The target was a DUF1883 domain-containing protein from Clostridium.

Target sequence: MKYTYKDNNFKKGDMLSIVVDRKVNIYLMDYINFSRYKSNNSCEYYGGIANSSPYNISIPRTGHWYIVLDLGGDIGILNYSIKVFK

Starting antibody Fv, numbered sequentially along each chain: VH: EVQLVQSGAEVKKPGESLKISCKGSGYSITDNILGWVRQMPGKGLEWMGDILPLFSSTTYSEKFKVQVTISADKSISTAYLQWSSLKASDTAMYYCARYSENDGGIDITAFEYWGQGTLVTVSS VL: DIVMTQTPLSLSVTPGQPASISCRSSQSLLVLGRDTYLHWYLQKPGQSPQLLIYKVSNRASGVPDRFSGSGSGTDFTLKISRVEAEDVGVYYCSQILFFRLTFGQGTKVEIK

Predicted structure:
């Protein structure tokens, strides 16, 4: 499945505001679950089908997180931006 | 509170054009996907398509993709469903609907908010 | 398009008795490790539809716990443990796979 991602260290309560120009799935994952995602295995995440743009999601706990933008089986180009609000 | 208020009932003849509206309040229509659902008399619900207004990004049901145009005017928080040439078979109730809240919470992505419906009657 | 088939199409229930509605998809809605966007709506007479159950088994806000949903893959069920007069209307399942939404044809529930 076509996807892109960004990763960084975040603190609990940081707000991600994700602007997308098309329908996507947005998944927020820790390292272990991102590894499972890449292997097409069962994984845990926050988020899902993005029902808005900007799509807003809070960091649930302090740590390193992967923000995955997944085309859900569609093809094409995704234009996106991510802002972090502390 | 989130409200979706639709334009009033329409009585039209075959071949005429029509544009019906759905005005959102209590939320940013620019940011949120808004869909259109048809219900023919005595029949079930049919999803026609939706729009992500910020970039005017539309997705259509294959059944409806050449029959209607979905658009939005962000400046007045209004989405539209439009026909260039109505048919008698377009007689139906039309609902607009918005997906559940997206303020950083749990993703539901279901039609939680519905307009009151617009009855369109096309008499042959 | 994914076809959603509901059975029965009509159901007449004595007040206080249970009711069960089946929804079957033409292809599996399972995506490993992902939520299944299978929802249930109720349209009461003369009203707009209202969300009842989202993502298979989660009750929407204000929905009584006599409503429950279950299932996976292609087979899904809505149950009402004790039907009340206010539960009359048409029940629809819906799915979102690949960003395309389809509804079942509806199940009319009446009190006899």
């Amino acid at each position: 499945m076509k996807y892109t991602y960004k990763d960084n260290n975040f603190k609990k309560g940081d707000m991600l505001s994700i602007v997308v120009d098309r329908k996507v799935n947005i998944y927020l994952m820790d390292y272990i679950n991102f590894s499972r995602y890449k292997s097409n295995n069962s994984c845990e995440y926050y988020g899902g089908i993005a029902n808005s743009s900007p799509y807003n999601i809070s960091i649930p706990r302090t740590g390193h997180w992967y923000i995955v933008l997944d085309l859900g089986g569609d093809i094409g180009i995704l234009n996106y931006s991510i802002k972090v609000f502390k | 509170e989130v409200q979706l208020v639709q334009s009033g009932a329409e009585v039209k003849k075959p071949g005429e054009s029509l544009k019906i509206s759905c005005k959102g309040s209590g939320y940013s229509i620019t940011d949120n996907i808004l869909g259109w659902v048809r219900q023919m008399p005595g029949k079930g619900l049919e999803w026609m398509g939706d729009i992500l207004p910020l970039f005017s990004s539309t997705t259509y049901s294959e059944k409806f993709k050449v029959q209607v145009t979905i658009s939005a005017d962000k400046s007045i928080s209004t989405a539209y469903l439009q026909w260039s040439s109505l048919k008698a078979s377009d007689t139906a109730m039309y609902y607009c609907a918005r997906y559940s809240e997206n303020d950083g919470g749990i993703d539901i992505t279901a039609f939680e908010y519905w307009g009151q419906g617009t009855l369109v009657t096309v008499s042959s | 398009d994914i076809v959603m088939t509901q059975t029965p199409l009509s159901l007449s229930v004595t007040p206080g008795q249970p009711a069960s509605i089946s929804c079957r998809s033409s292809q599996s809605l399972l995506v490993l490790g992902r939520d299944t966007y299978l929802h249930w709506y109720l349209q009461k007479p003369g009203q707009s539809p209202q969300l009842l159950i989202y993502k298979v088994s989660n009750r929407a806000s204000g929905v009584p716990d006599r409503f429950s949903g279950s299932g996976s893959g292609t087979d899904f069920t809505l149950k009402i443990s004790r039907v009340e007069a206010e539960d009359v209307g048409v029940y629809y399942c819906s799915q979102i796979l690949f960003f395309r939404l389809t509804f079942g044809q509806g199940t009319k529930v009446e009190i006899k």

All structures were predicted, and each mutation's effect was inferred from the modelled interface rather than measured.

## Variant 1: VL G33A

VL G33, in CDR-L1, only grazed target S42, C43 and Y45. With alanine there, predicted affinity was essentially unchanged. Its backbone hydrogen-bonded to target Y45 while VL R34 stopped packing against that ring, possibly an even trade. The starting design remained the template, the best design so far and the base for the next variant.

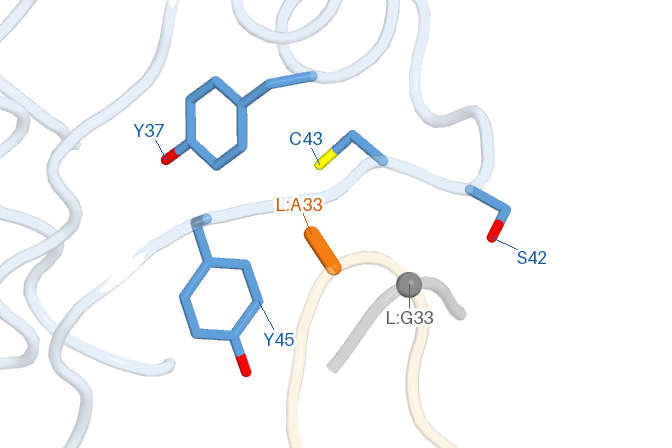
VL G33A near target S42, C43 and Y45, with the old side chain gray, the new one orange and target residues blue. These views use one predicted model apiece and draw its polar contacts as dashes; some don't hold up in repeat predictions, and the text doesn't count them.

## Variant 2: VH D107P

In CDR-H3, VH D107 lay against target G48 and hydrogen-bonded to the backbone of target I49. Proline brought a large predicted loss. The complex could not be modelled reliably, so the removal of that hydrogen bond is only a possible cause.

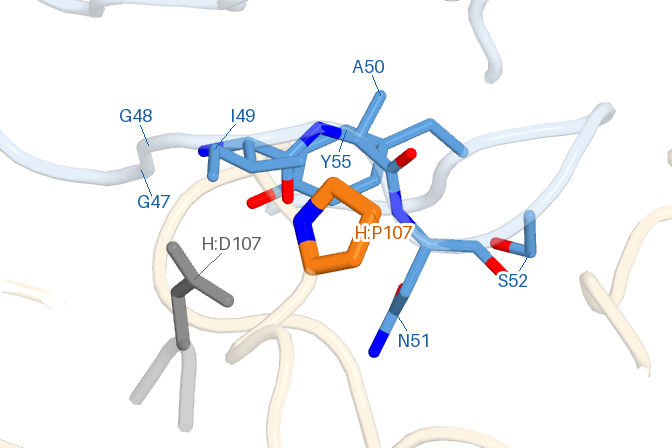
VH D107P overlaid on the template's pose, near target G47, G48, I49 and Y55.

## Variant 3: VH D107P + VL F98N

The same proline was paired with a mutation of VL F98, a CDR-L3 residue that brushed target G72 and D74. The modelled interface improved greatly, and this variant became the template.

VH P107 nestled against target G47, G48, I49 and Y55, and VL N98 against target G72. The VH G105 backbone bonded to target Y55, and VL L32 gained packing with target Y27 and Y37. Since proline alone was unfavorable, VL F98N made the difference in this background, perhaps by removing bulk and letting the loops settle. It was never tried alone, so the proline's contribution is unknown.

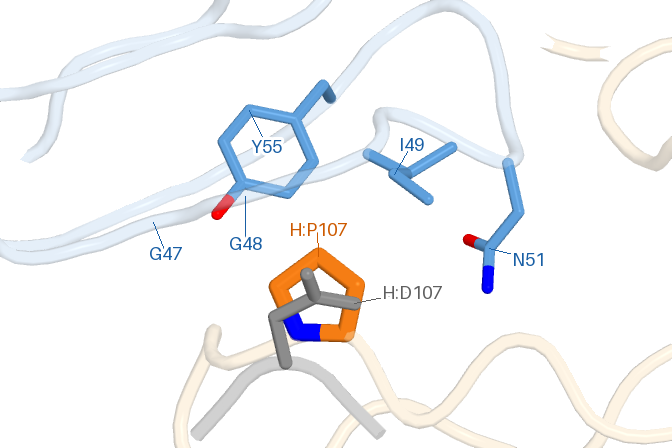
VH D107P among target G47, G48, I49 and Y55.

## Variant 4: VL N98H

Histidine replaced the new VL N98, which rested against target G72. Predicted affinity was far lower, and no dependable pose emerged. As with the original phenylalanine, a ring may be too bulky beside this target loop.

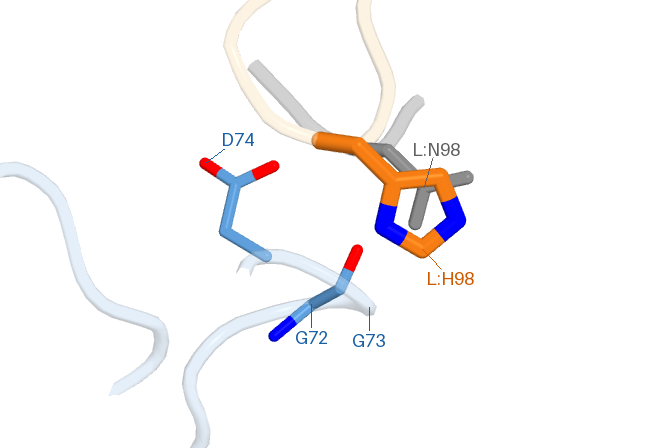
VL N98H superimposed on the template's pose, beside target G72, G73 and D74.

## Variant 5: VL V31W + VL L32K

In CDR-L1, VL V31 lightly touched target Y27 and Y45, while VL L32 packed among target Y27, Y37, C43 and Y45. The modelled interface deteriorated sharply. The tryptophan hydrogen-bonded to target Y27 and the lysine to target N40, but the lysine kept only target Y37 as a packing partner. The new bonds may not have repaid the lost hydrophobic contact, though either mutation could be responsible.

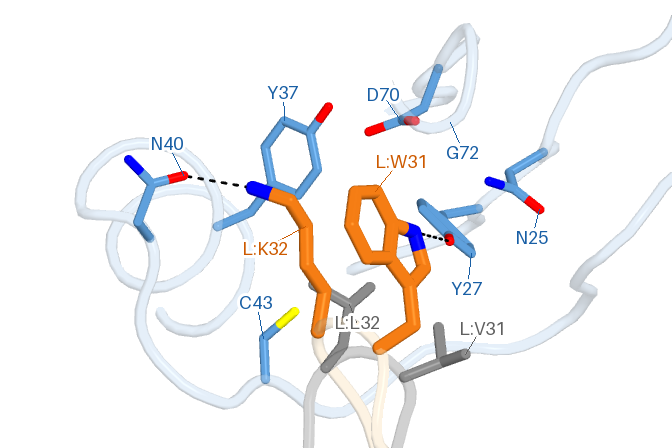
VL V31W + VL L32K with target Y27, Y37, N40, C43 and G72.

## Variant 6: VH S100M

VH S100, in CDR-H3, made only marginal contact with target N51. The methionine variant was expected to be a much weaker binder. It gave no reliable pose, so contacts cannot explain the result, but the loop may need a small residue here to keep its shape.

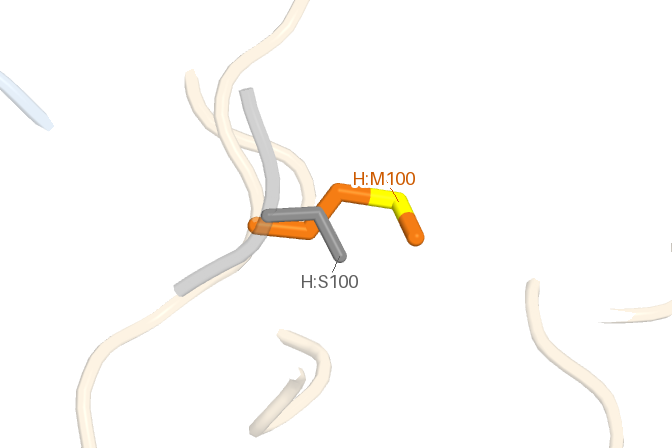
VH S100M placed on the template's pose, with no target residue close enough to draw.

## Variant 7: VH F55W + VH I106P

VH F55, in CDR-H2, covered target V19, V20 and D21, and VH I106, in CDR-H3, touched target Y46. Together the mutations gave a large predicted loss. Tryptophan kept the old contacts and added a hydrogen bond to the target V20 backbone. Proline made no lasting contact, and neighboring VH G105 lost its bond to target Y55. A distorted CDR-H3 is plausible, but the larger ring could also have contributed.

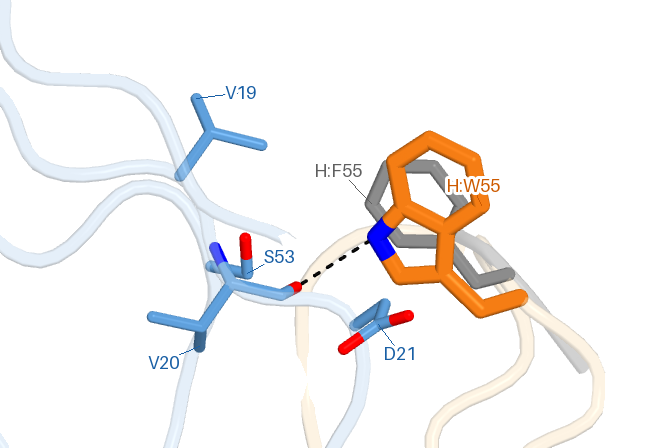
VH F55W beside target V19, V20, D21 and S53.

## Variant 8: VH L52Y + VL Y37P

VH L52, in CDR-H2, sat against target S52 and S53. VL Y37, in CDR-L1, packed against target I49 and hydrogen-bonded to its backbone. Predicted affinity fell far below the template's, and the binding geometry was uncertain. Proline cannot supply that hydrogen bond, and tyrosine may have crowded the leucine's site.

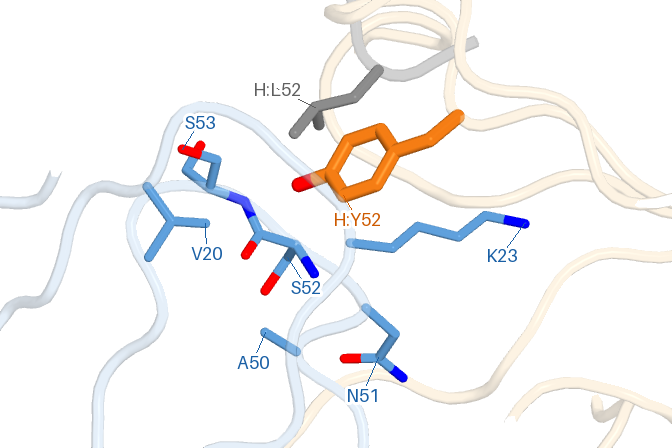
VH L52Y near target K23, N51, S52 and S53.

## Variant 9: VH D50Y + VH F55N

Within CDR-H2, VH D50 formed a salt bridge with target K23, and VH F55 lay over target V19, V20 and D21. The predicted loss was large, with no trustworthy pose to inspect. The pair removed both a complementary charge and a hydrophobic cover, and either might have been enough.

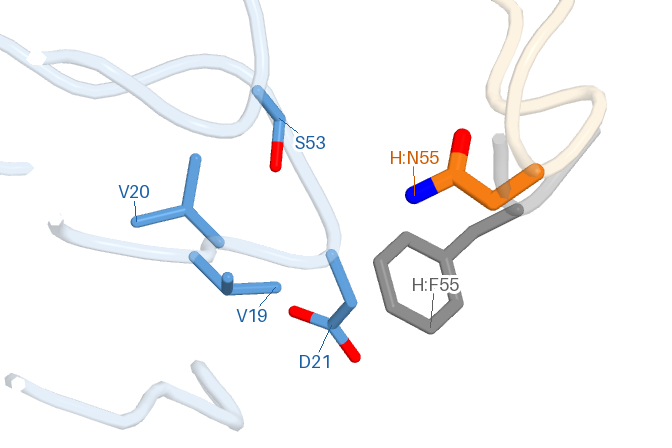
VH F55N overlaid on the template's pose, by target V19, V20 and D21.

## Variant 10: VH L54M + VL L32F

VH L54, in CDR-H2, touched target S53. VL L32 sat among the target tyrosines and shared a backbone hydrogen bond with target C43. This variant was expected to be a weaker binder. Methionine retained its contact, whereas phenylalanine lost the backbone bond and the packing with target Y45. The ring may have fitted less well than leucine, although its effect was not isolated.

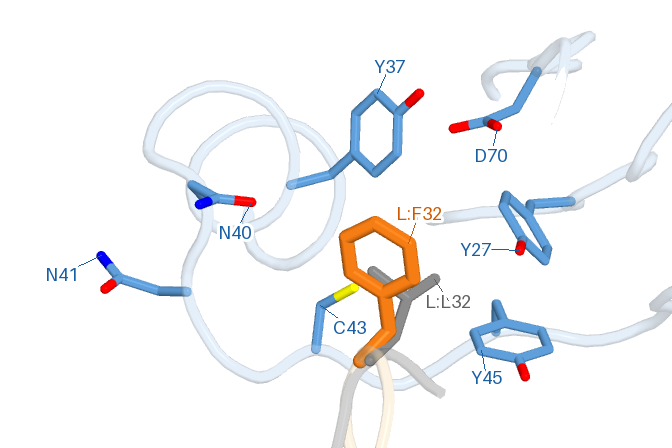
VL L32F among target Y27, Y37, C43 and Y45.

## Variant 11: VH L54P

VH L54, lying against target S53, was next changed to proline. The result was a predicted gain, and the mutation joined the template. Proline kept the same contact. Elsewhere, the VH S100 backbone bonded to target N51, VH N102 met target Y55 and VL R34 packed against target E44, while VH D31 lost contact with target P54. The benefit was probably indirect, perhaps from a stiffer CDR-H2 seating the Fv differently.

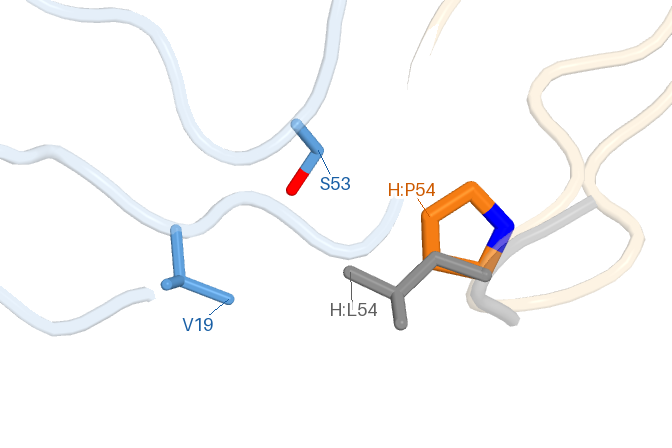
VH L54P next to target V19 and S53.

## Variant 12: VH I33Q + VH T109S

VH I33, in CDR-H1, packed against target K23 and N51. VH T109, in CDR-H3, touched target I49 and bonded to its backbone. The modelled interface deteriorated badly. Glutamine added a hydrogen bond to target K23, but VH T59 lost its own, and serine left target I49 to bond with target N51. The more polar pair seems to have rearranged hydrogen bonds at the expense of packing.

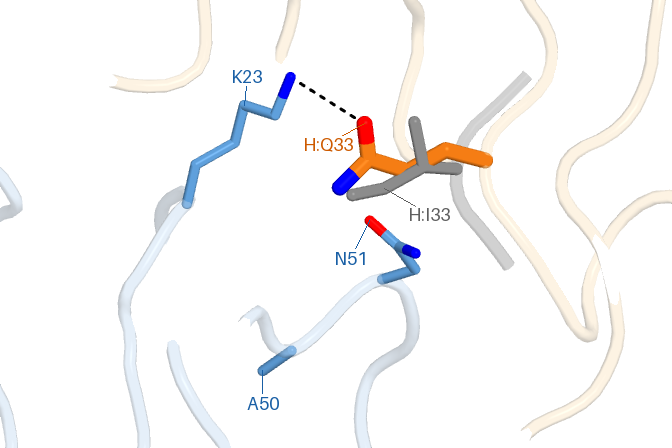
VH I33Q with target K23, A50 and N51.

## Variant 13: VH T59Y + VL N98S

VH T59, in CDR-H2, touched and hydrogen-bonded to target K23, while VL N98 now only skimmed target G72. Predicted affinity was much lower, and the Fv could not be placed with confidence. Tyrosine may have crowded the lysine, or serine may have altered CDR-L3.

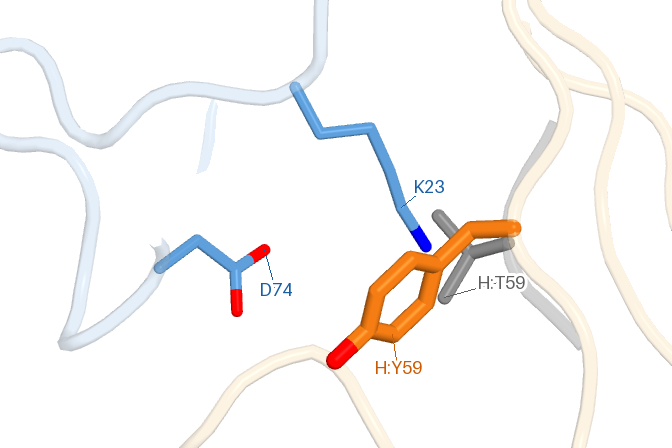
VH T59Y superimposed on the template's pose, near target K23 and D74.

## Variant 14: VH F55R + VL F99Y

VH F55 covered target V19, V20 and D21, and VL F99, in CDR-L3, was surrounded by target K23, V24, N25, I49, L71 and G72. A large predicted loss followed. Arginine found no stable partner, and tyrosine bonded to target N25 but lost target L71 and G72. Both sites probably prefer nonpolar side chains, though the two effects cannot be separated.

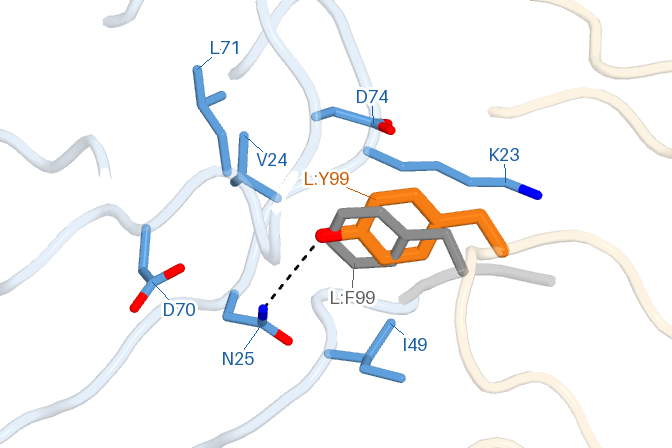
VL F99Y amid target K23, V24, N25, I49, L71 and D74.

## Variant 15: VH T59E

Glutamate replaced VH T59, a hydrogen-bond partner of target K23. Predicted affinity was lower. The new carboxylate did not pair with the lysine and instead lay near target D74, where like charges probably repelled. VL L32 also lost much of its contact with the target.

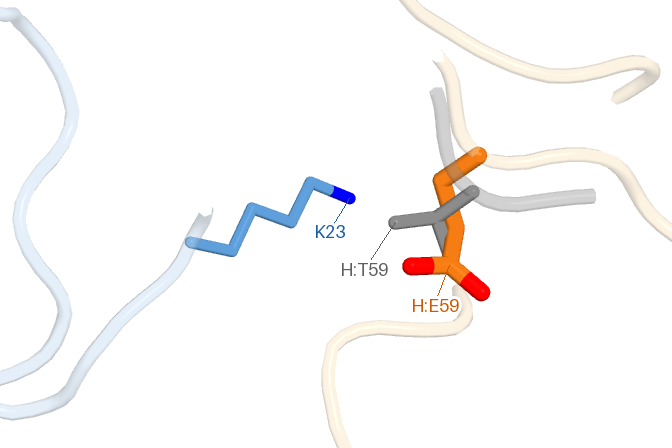
VH T59E beside target K23.

## Variant 16: VH L52Q

In this template, VH L52 packed against target R22, S52 and S53. With glutamine, the Fv was expected to be a far weaker binder, and no convincing pose was found. Taken with the earlier tyrosine pairing, this suggests a preference for a nonpolar side chain of moderate size.

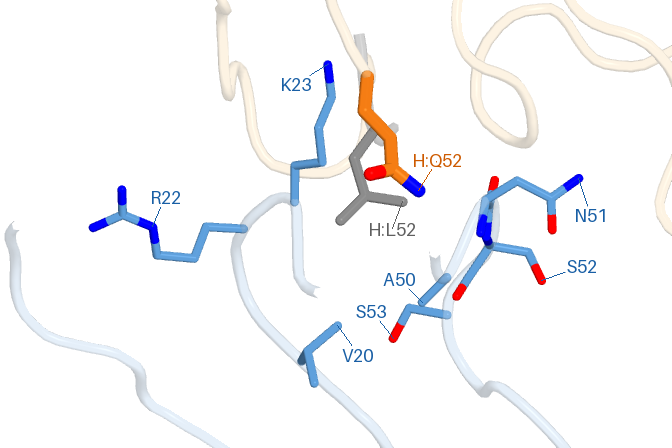
VH L52Q near target R22, K23, S52 and S53.

## Variant 17: VL D35W

VL D35, in CDR-L1, leaned on target Y45 and hydrogen-bonded to it. Tryptophan made the modelled interface deteriorate severely. It touched the tyrosine without bonding to it, and VL Y37 stopped packing against target I49. The bulky ring likely cost a polar contact and disturbed a neighbor as well.

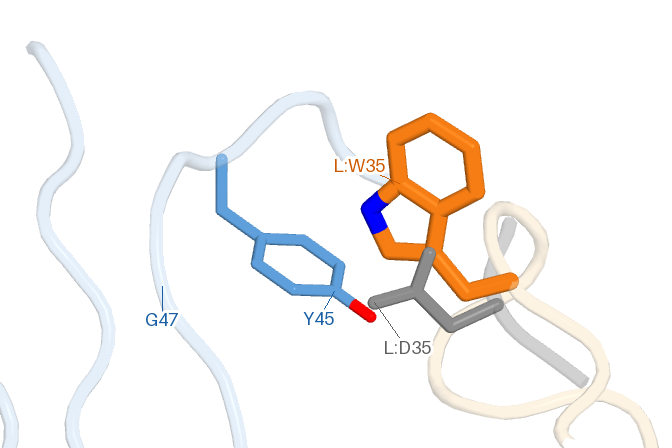
VL D35W by target Y45 and G47.

## Variant 18: VH I106N + VL L32V

VH I106 now only brushed target Y55, while VL L32 still contacted target Y27, Y37, C43 and Y45. The pair produced a predicted loss. Asparagine bonded to the target G47 backbone, but valine touched only target S42, and VL R34 lost its salt bridge to target E44. Valine may be too short to reach the tyrosines, though it was not tested alone.

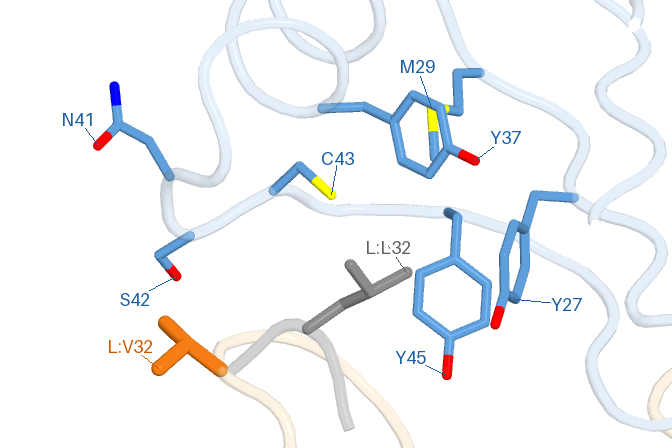
VL L32V with target Y27, Y37, S42, C43 and Y45.

## What the predictions favor

The best design overall was variant 11, carrying VH L54P + VH D107P + VL F98N. Its interface was modelled with confidence, and its predicted affinity was far higher than the starting design's.

Final sequence: VH: EVQLVQSGAEVKKPGESLKISCKGSGYSITDNILGWVRQMPGKGLEWMGDILPPFSSTTYSEKFKVQVTISADKSISTAYLQWSSLKASDTAMYYCARYSENDGGIPITAFEYWGQGTLVTVSS VL: DIVMTQTPLSLSVTPGQPASISCRSSQSLLVLGRDTYLHWYLQKPGQSPQLLIYKVSNRASGVPDRFSGSGSGTDFTLKISRVEAEDVGVYYCSQILNFRLTFGQGTKVEIK

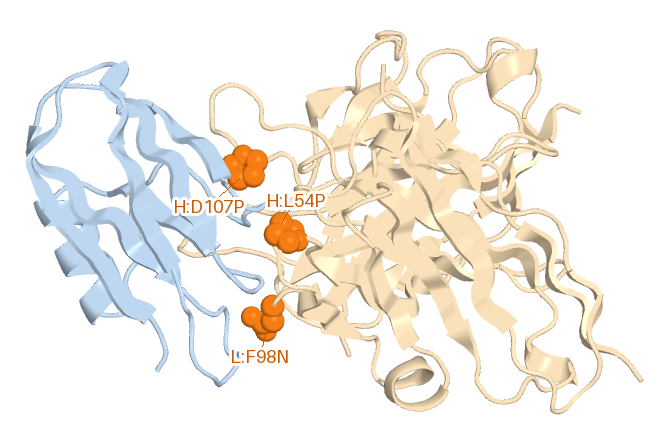
The final complex, with the target pale blue, the binder pale orange and side chains that differ from the start as orange spheres.

The predictions favor well-fitted nonpolar contacts: VL F99 among target V24, I49 and L71, VL L32 among the target tyrosines, VH F55 over target V19 and V20, and VH L52 against target S52 and S53. Around these they favor specific polar partners: VH D50 and VH T59 for target K23, VL D35 for target Y45, and the hydroxyls of VL Y37 and VH T109 for the target I49 backbone. In the supporting loops, they prefer proline at VH 54, a small residue at VH 100, and asparagine at VL 98 when VH 107 is proline.

They argue against bulk at VH 100 or VL 35, a ring at VL 98, glutamine at VH 52 and a negative charge at VH 59. More tentatively, since the evidence came from paired mutations, they discourage resizing VL L32 or giving up nonpolar packing for an extra hydrogen bond.